User: The target is a ferric uptake regulation protein from Alphaproteobacteria: MQADVLAVLQRRGAPMSAYEVLDQLRDGNPRLAPPTIYRALAALIESGSVHRLESLKAFVACRGERHRHVPIFSICEECGTVEEAVSRRITNELSRIAGQSGFAPVRHVIEVHGQCARCESKEAPA

The starting binder is a nanobody: EVQLVESGGGVVQPGGSLRLSCAASGFSIRNYILYWYRQAAGIERELIASIIPLVYTYYVDSVKGRFTISRDNSENTMYLQMNSLRAEDTGLYYCAAEDKRSEELFRLDYWGQGTLVTVSS

Computed backbone of the complex, before any changes:
Amino acid sequence: MQADVLAVLQRRGAPMSAYEVLDQLRDGNPRLAPPTIYRALAALIESGSVHRLESLKAFVACRGERHRHVPIFSICEECGTVEEAVSRRITNELSRIAGQSGFAPVRHVIEVHGQCARCESKEAPA
Amino acid sequence: EVQLVESGGGVVQPGGSLRLSCAASGFSIRNYILYWYRQAAGIERELIASIIPLVYTYYVDSVKGRFTISRDNSENTMYLQMNSLRAEDTGLYYCAAEDKRSEELFRLDYWGQGTLVTVSS
């Protein structure tokens, strides 16, 4: 099941909701149930093969090599392009700031919404 | 009062077009993933198209290239443009909304009552 979910997300190349993943897989397995899908998504997120975009309640396959660093997502509100980056400096700074009050970070979610360079250049001469 | 109301269904000949609307009231669609489902007689509801808040659209294979989902946050309305209609497109069309802020992965918060589309010669 995990391999099937990952393959669906890889072929789409764009964020998908859990309902969309379920529907895509039901073409080959009409009795497929929601608990099976959310367990597969949870396992894929745990292994780093899939990322949840919290601001969209949607899932993407990881296109890069799995890293121990927190991903930083840049999401274009115009075309929907999702770019993934890593920055140890940003992650360290967030942990340092949280640590000033004794807070122990467990998980980071870093999602930036805006316009990609392509979309920004299209609007600039409007 | 919170509700979704579908409109635009009707009787059309094969090859024809219809445009469905799903108007929301009592909540803003901006924070929702929106879905169109279809139910033919004797069959369970099937997802046919959906749109995540920005521009991420999804279609089942049987409607790709013929149907276009869109949303207009300022009118608080979702649309389904249906072209090249076929007899197998006959059914009751529902819109549904999923709160993107909810942690529950499989919960549709609101459903419409449905609008009937009949494709017959």

Where do they meet?

Expert: The site includes the target's helical residues Y19, E20, D23 and Y38, the stretch from S55 to F59, and patches around M16 and G80. Numbering is sequential along each chain, without an antibody scheme. All structures and binding effects here are computed, not measured.

User: Binder L108, in CDR3, rests against target Y19. Tell me if L108I compromises binding.

Expert: It doesn't; predicted binding strengthens, and this design becomes the incumbent, the base for further mutations. I108 keeps the contact and adds a backbone hydrogen bond to Y19. Its branching near the backbone may favor a suitable loop shape.

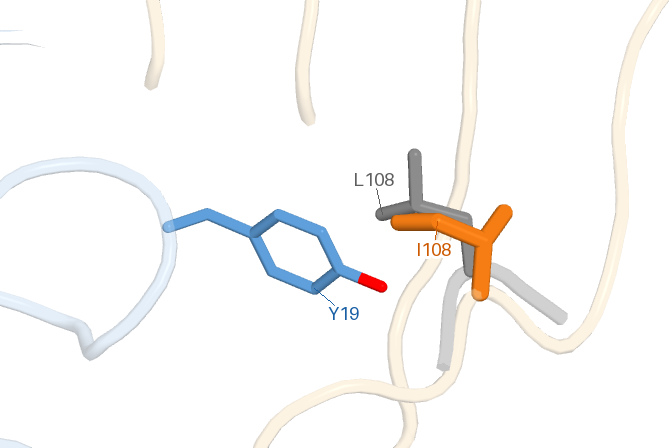
L108I beside target Y19, with the old side chain gray, the new one orange and the target blue. Each close-up shows one of several predicted models, with close polar atoms joined by dashes; some don't hold up in repeat predictions, and the text doesn't count them.

User: In CDR2, Y58 lies against target M16, E20 and D23 and hydrogen-bonds to D23 and Q24. Will the target be bound less tightly after Y58N?

Expert: Yes, far less tightly in the prediction, so Y58 stays. N58 retains only the E20 contact, although binder I33 now meets target K57. Asparagine is probably too short to replace the ring's surface or reach its hydrogen-bond partners.

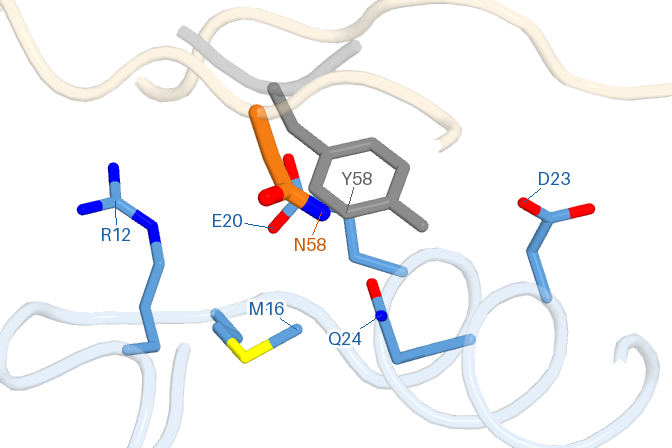
Y58N with target R12, M16, E20, D23 and Q24.

User: R30, in CDR1, has no steady contact with the target. Does R30S improve binding, or is it a liability?

Expert: Neither; it's predicted to be about neutral, and the incumbent stands. S30 also finds no lasting partner, which probably explains the indifference.

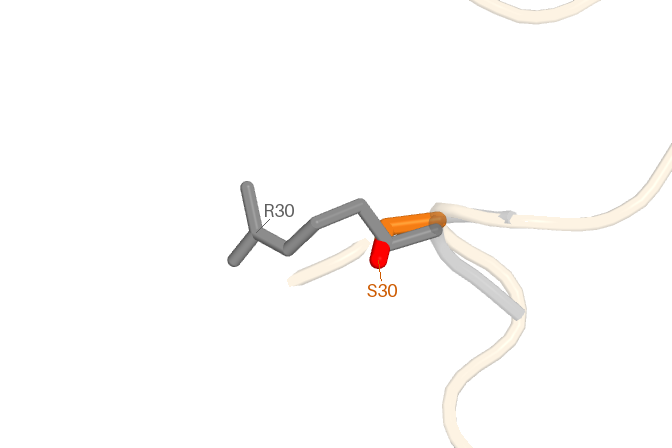
R30S, with no target residue close enough to draw.

User: Nearby binder S28 also lacks a stable target contact. Tell me if S28T compromises binding.

Expert: No, modelled binding is intact but no better, so the mutation is set aside. Threonine's extra methyl group apparently has nothing on the target to engage.

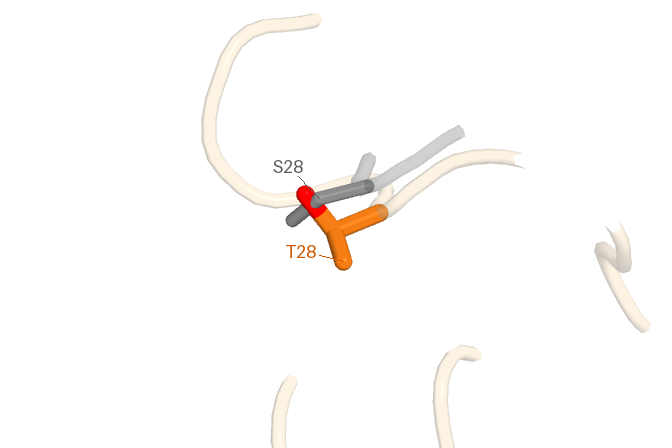
S28T, with no target residue within drawing range.

User: I52, in CDR2, sits against target M16 and L56. Will the target be bound less tightly after I52R?

Expert: Yes, predicted binding is far weaker, and I52 stays. No reliable bound arrangement emerges, so the new contacts are unknown. A long, charged side chain plausibly fits badly between these hydrophobic neighbors.

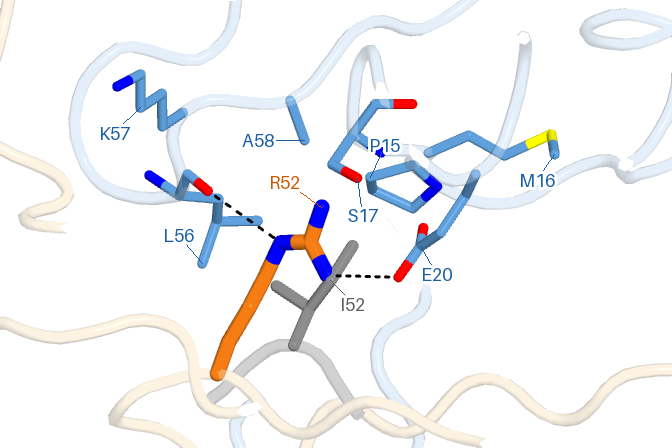
I52R amid target residues including M16, S17, E20 and L56.

User: F106, in CDR3, nestles among target A18, Y19, L22, P34, I37 and Y38. Does F106Q improve binding, or is it a liability?

Expert: It's a severe predicted liability and is dropped. The binder can't be placed with confidence. Polar glutamine is probably a poor substitute for a ring in this largely hydrophobic pocket.

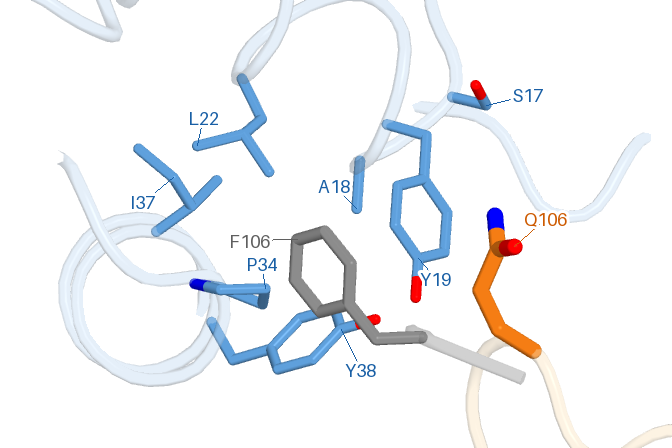
F106Q with target residues including Y19, L22, I37 and Y38.

User: Tell me if F106W, in that same pocket, compromises binding.

Expert: Yes, computed binding is badly compromised, again without a trustworthy pose, so F106 remains. Being aromatic seems insufficient: tryptophan may be too large or differently shaped.

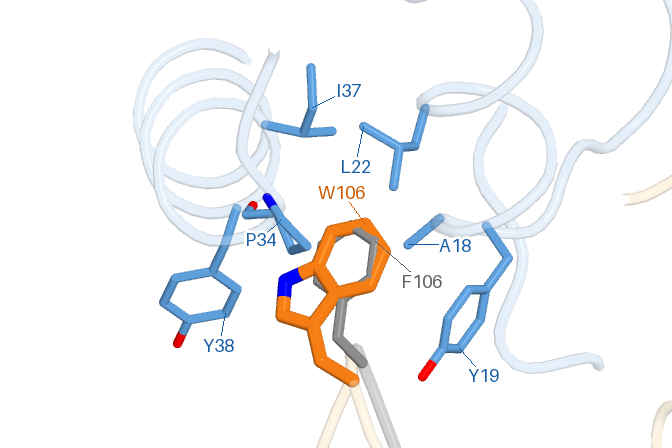
F106W with target A18, Y19, L22, P34, I37 and Y38.

User: In CDR3, the backbones of D99 and R107 hydrogen-bond to target K57 and Y19, respectively, while K100 bonds to the backbone of target S55. Will the target be bound less tightly after D99S+K100R+R107S?

Expert: Yes, less tightly by prediction, so the incumbent holds. S99 only grazes K57. R100 keeps the S55 bond and contacts target L56, while S107 keeps the Y19 bond and adds one to K57. Binder S102 now bonds to K57 through its backbone instead of its side chain. The rearrangement around K57 may be costly, but no single mutation can be blamed.

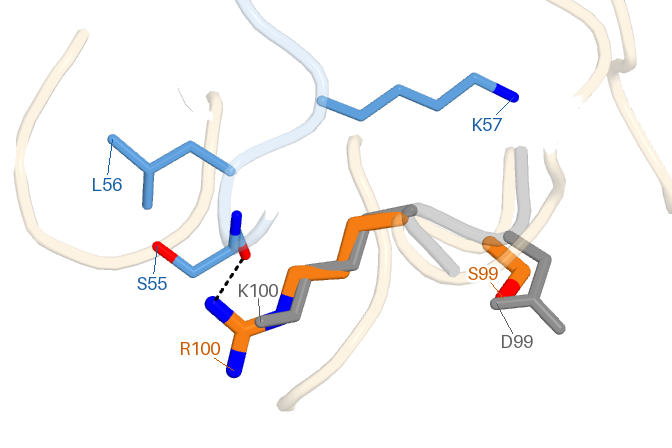
K100R and D99S with target S55, L56 and K57.

User: The backbone of T57, in CDR2, hydrogen-bonds to target R12, while binder S28 and R30 have no steady partners. Does S28T+R30S+T57E improve binding, or is it a liability?

Expert: It improves predicted binding, and all three mutations enter the incumbent. E57 keeps the backbone bond, and T28 and S30 remain unengaged. Since those two are neutral separately, T57E is the likeliest contributor, though it isn't tested alone. Its negative charge may suit R12, but no salt bridge appears.

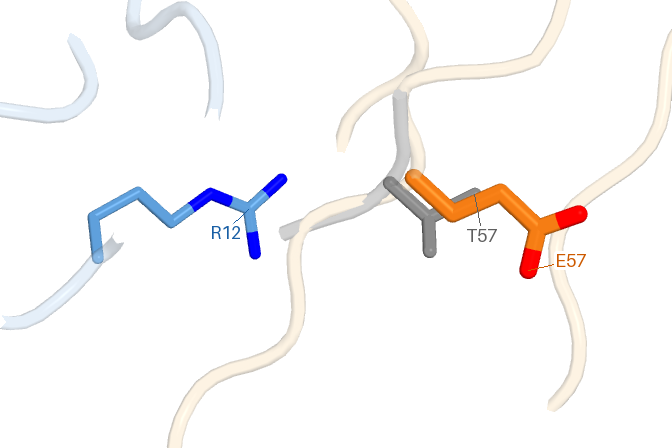
T57E beside target R12.

User: P53, in CDR2, only brushes target L56. Tell me if P53G compromises binding.

Expert: It doesn't; it strengthens modelled binding and joins the incumbent. G53 has no steady target contact. Binder K100 trades its bond with target S55 for contact with L56, and binder L54 leaves target E77. These contacts don't readily explain the gain; glycine may let the loop settle more comfortably.

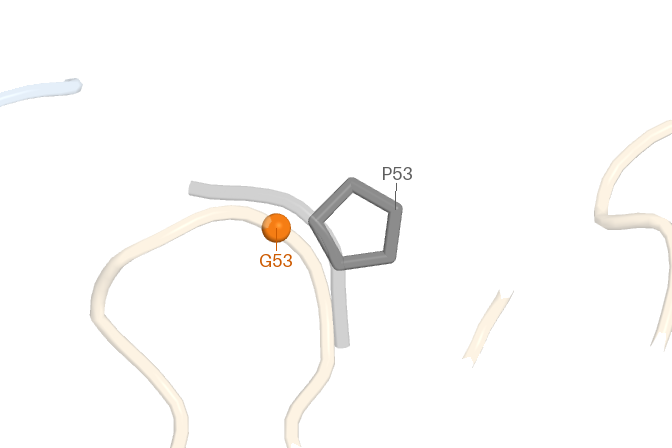
P53G, with no target residue near enough to show.

User: Binder D99 still bonds to target K57 through its backbone. Will the target be bound less tightly after D99S alone?

Expert: No, about equally tightly in the model, and the incumbent keeps D99. S99 preserves the bond, which needs no particular side chain, and binder S102 adds a backbone bond to K57. The earlier loss with D99S+K100R+R107S may therefore reflect the other mutations or the combination, though the background differs.

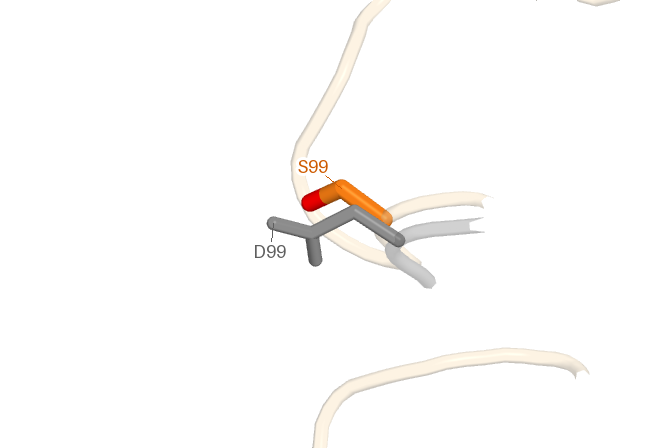
D99S, shown without target residues.

User: Binder I52 contacts target M16, S17 and L56. V55, in CDR2, skims target E77 through G80, and E103, in CDR3, grazes target R52. Does I52H+V55Y+E103S improve binding, or is it a liability?

Expert: It's a large predicted liability and isn't kept. H52 hydrogen-bonds to target E20 but leaves M16 and L56. Y55 leans on E77, and S103 hardly reaches R52. Binder Y56 loses its bond to G80, while binder S50 and Y58 lose packing against target E20 and D23, respectively. Lost hydrophobic contact at position 52 would fit the I52R result, but the effects aren't separated.

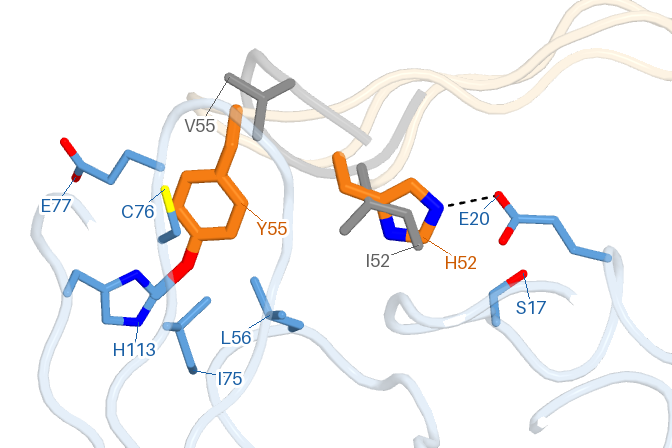
I52H and V55Y with target residues including S17, E20, L56 and E77.

User: Beside the lightly engaged V55, binder Y56 lies against target P15, L56 and G80 and bonds to G80's backbone. L105, in CDR3, touches target Y38 and F59. Tell me if V55T+Y56V+L105Q compromises binding.

Expert: Yes, predicted binding falls sharply, leaving the incumbent in place. T55 bonds to the backbones of target E77 and E78, and Q105 keeps both neighbors, but V56 scarcely reaches the target. Losing the tyrosine, putting a polar group against aromatic rings, or both may outweigh the new bonds.

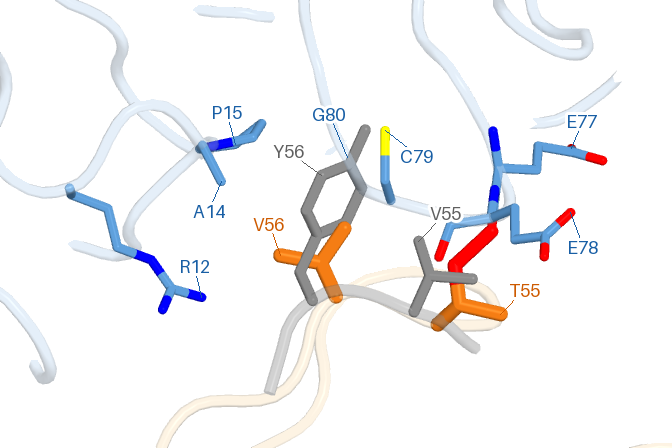
Y56V and V55T with target residues including P15, E77, E78 and G80.

User: Take binder L105 alone, against target Y38 and F59. Will the target be bound less tightly after L105K?

Expert: Yes, less tightly as computed, so leucine stays. K105 keeps Y38 but loses F59. Elsewhere, binder S102 loses its bond to target K57, and binder Y58 gains packing against target Q24. The aromatic patch probably prefers a nonpolar partner to a charged one.

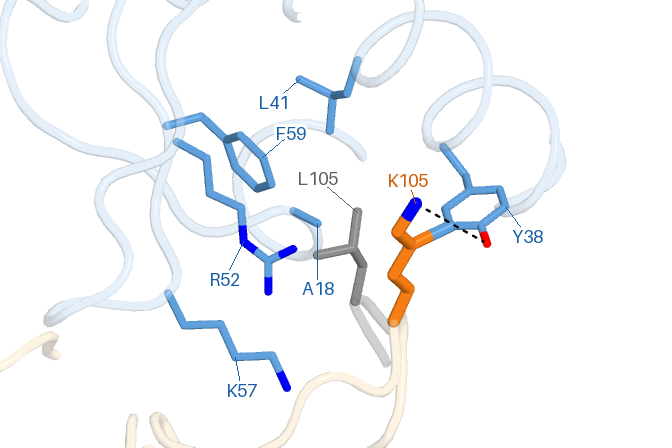
L105K with target residues including Y38, K57 and F59.

User: Binder V55 skims the target's E77 loop, Y56 meets target P15, L56 and G80, and K100 rests on target L56. Does V55R+Y56N+K100L improve binding, or is it a liability?

Expert: It's a predicted liability, and the incumbent is unchanged. R55 contacts target C79 but sits near the like-charged K122. N56 exchanges the ring's contacts for hydrogen bonds to target R12 and the P15 backbone, while L100 still touches L56. Charge repulsion and lost aromatic packing are both plausible causes, and neither is isolated.

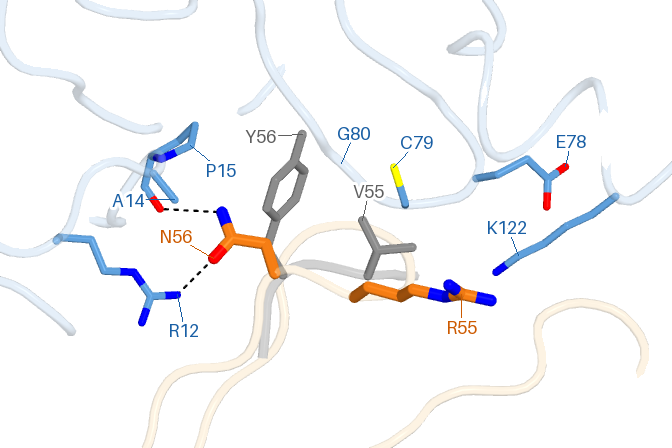
Y56N and V55R with target residues including R12, P15, C79 and K122.

User: Which design is best overall?

Expert: The one carrying S28T+R30S+P53G+T57E+L108I, predicted to bind far better than the start, with a confidently modelled interface: EVQLVESGGGVVQPGGSLRLSCAASGFTISNYILYWYRQAAGIERELIASIIGLVYEYYVDSVKGRFTISRDNSENTMYLQMNSLRAEDTGLYYCAAEDKRSEELFRIDYWGQGTLVTVSS

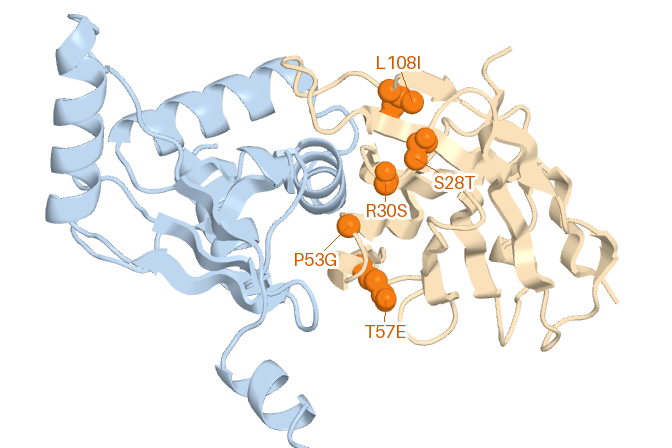
The final complex, with the target pale blue, the binder pale orange and the side chains that differ from the start as orange spheres.

User: What does this target want from a binder?

Expert: The predictions favor well-fitted hydrophobic side chains: phenylalanine at binder position 106 for the pocket around target Y19 and L22, isoleucine at 52 against target M16 and L56, and leucine at 105 against target Y38 and F59. Tyrosine at 58 supplies both packing and hydrogen bonds. Tyrosine at 56 probably does likewise, though it changes only in combinations.

They also favor isoleucine at 108, glycine at 53 and probably glutamate at 57. Binder Y35, S50 and E98 keep polar links to target S17, E20 and K57, respectively, but their importance is untested. Positions 28, 30 and 99 tolerate the small polar replacements tried.

Avoid charged or polar groups at the hydrophobic contacts, a larger ring at 106 and shorter replacements for the CDR2 tyrosines. In these predictions, new hydrogen bonds don't rescue designs that give up that packing.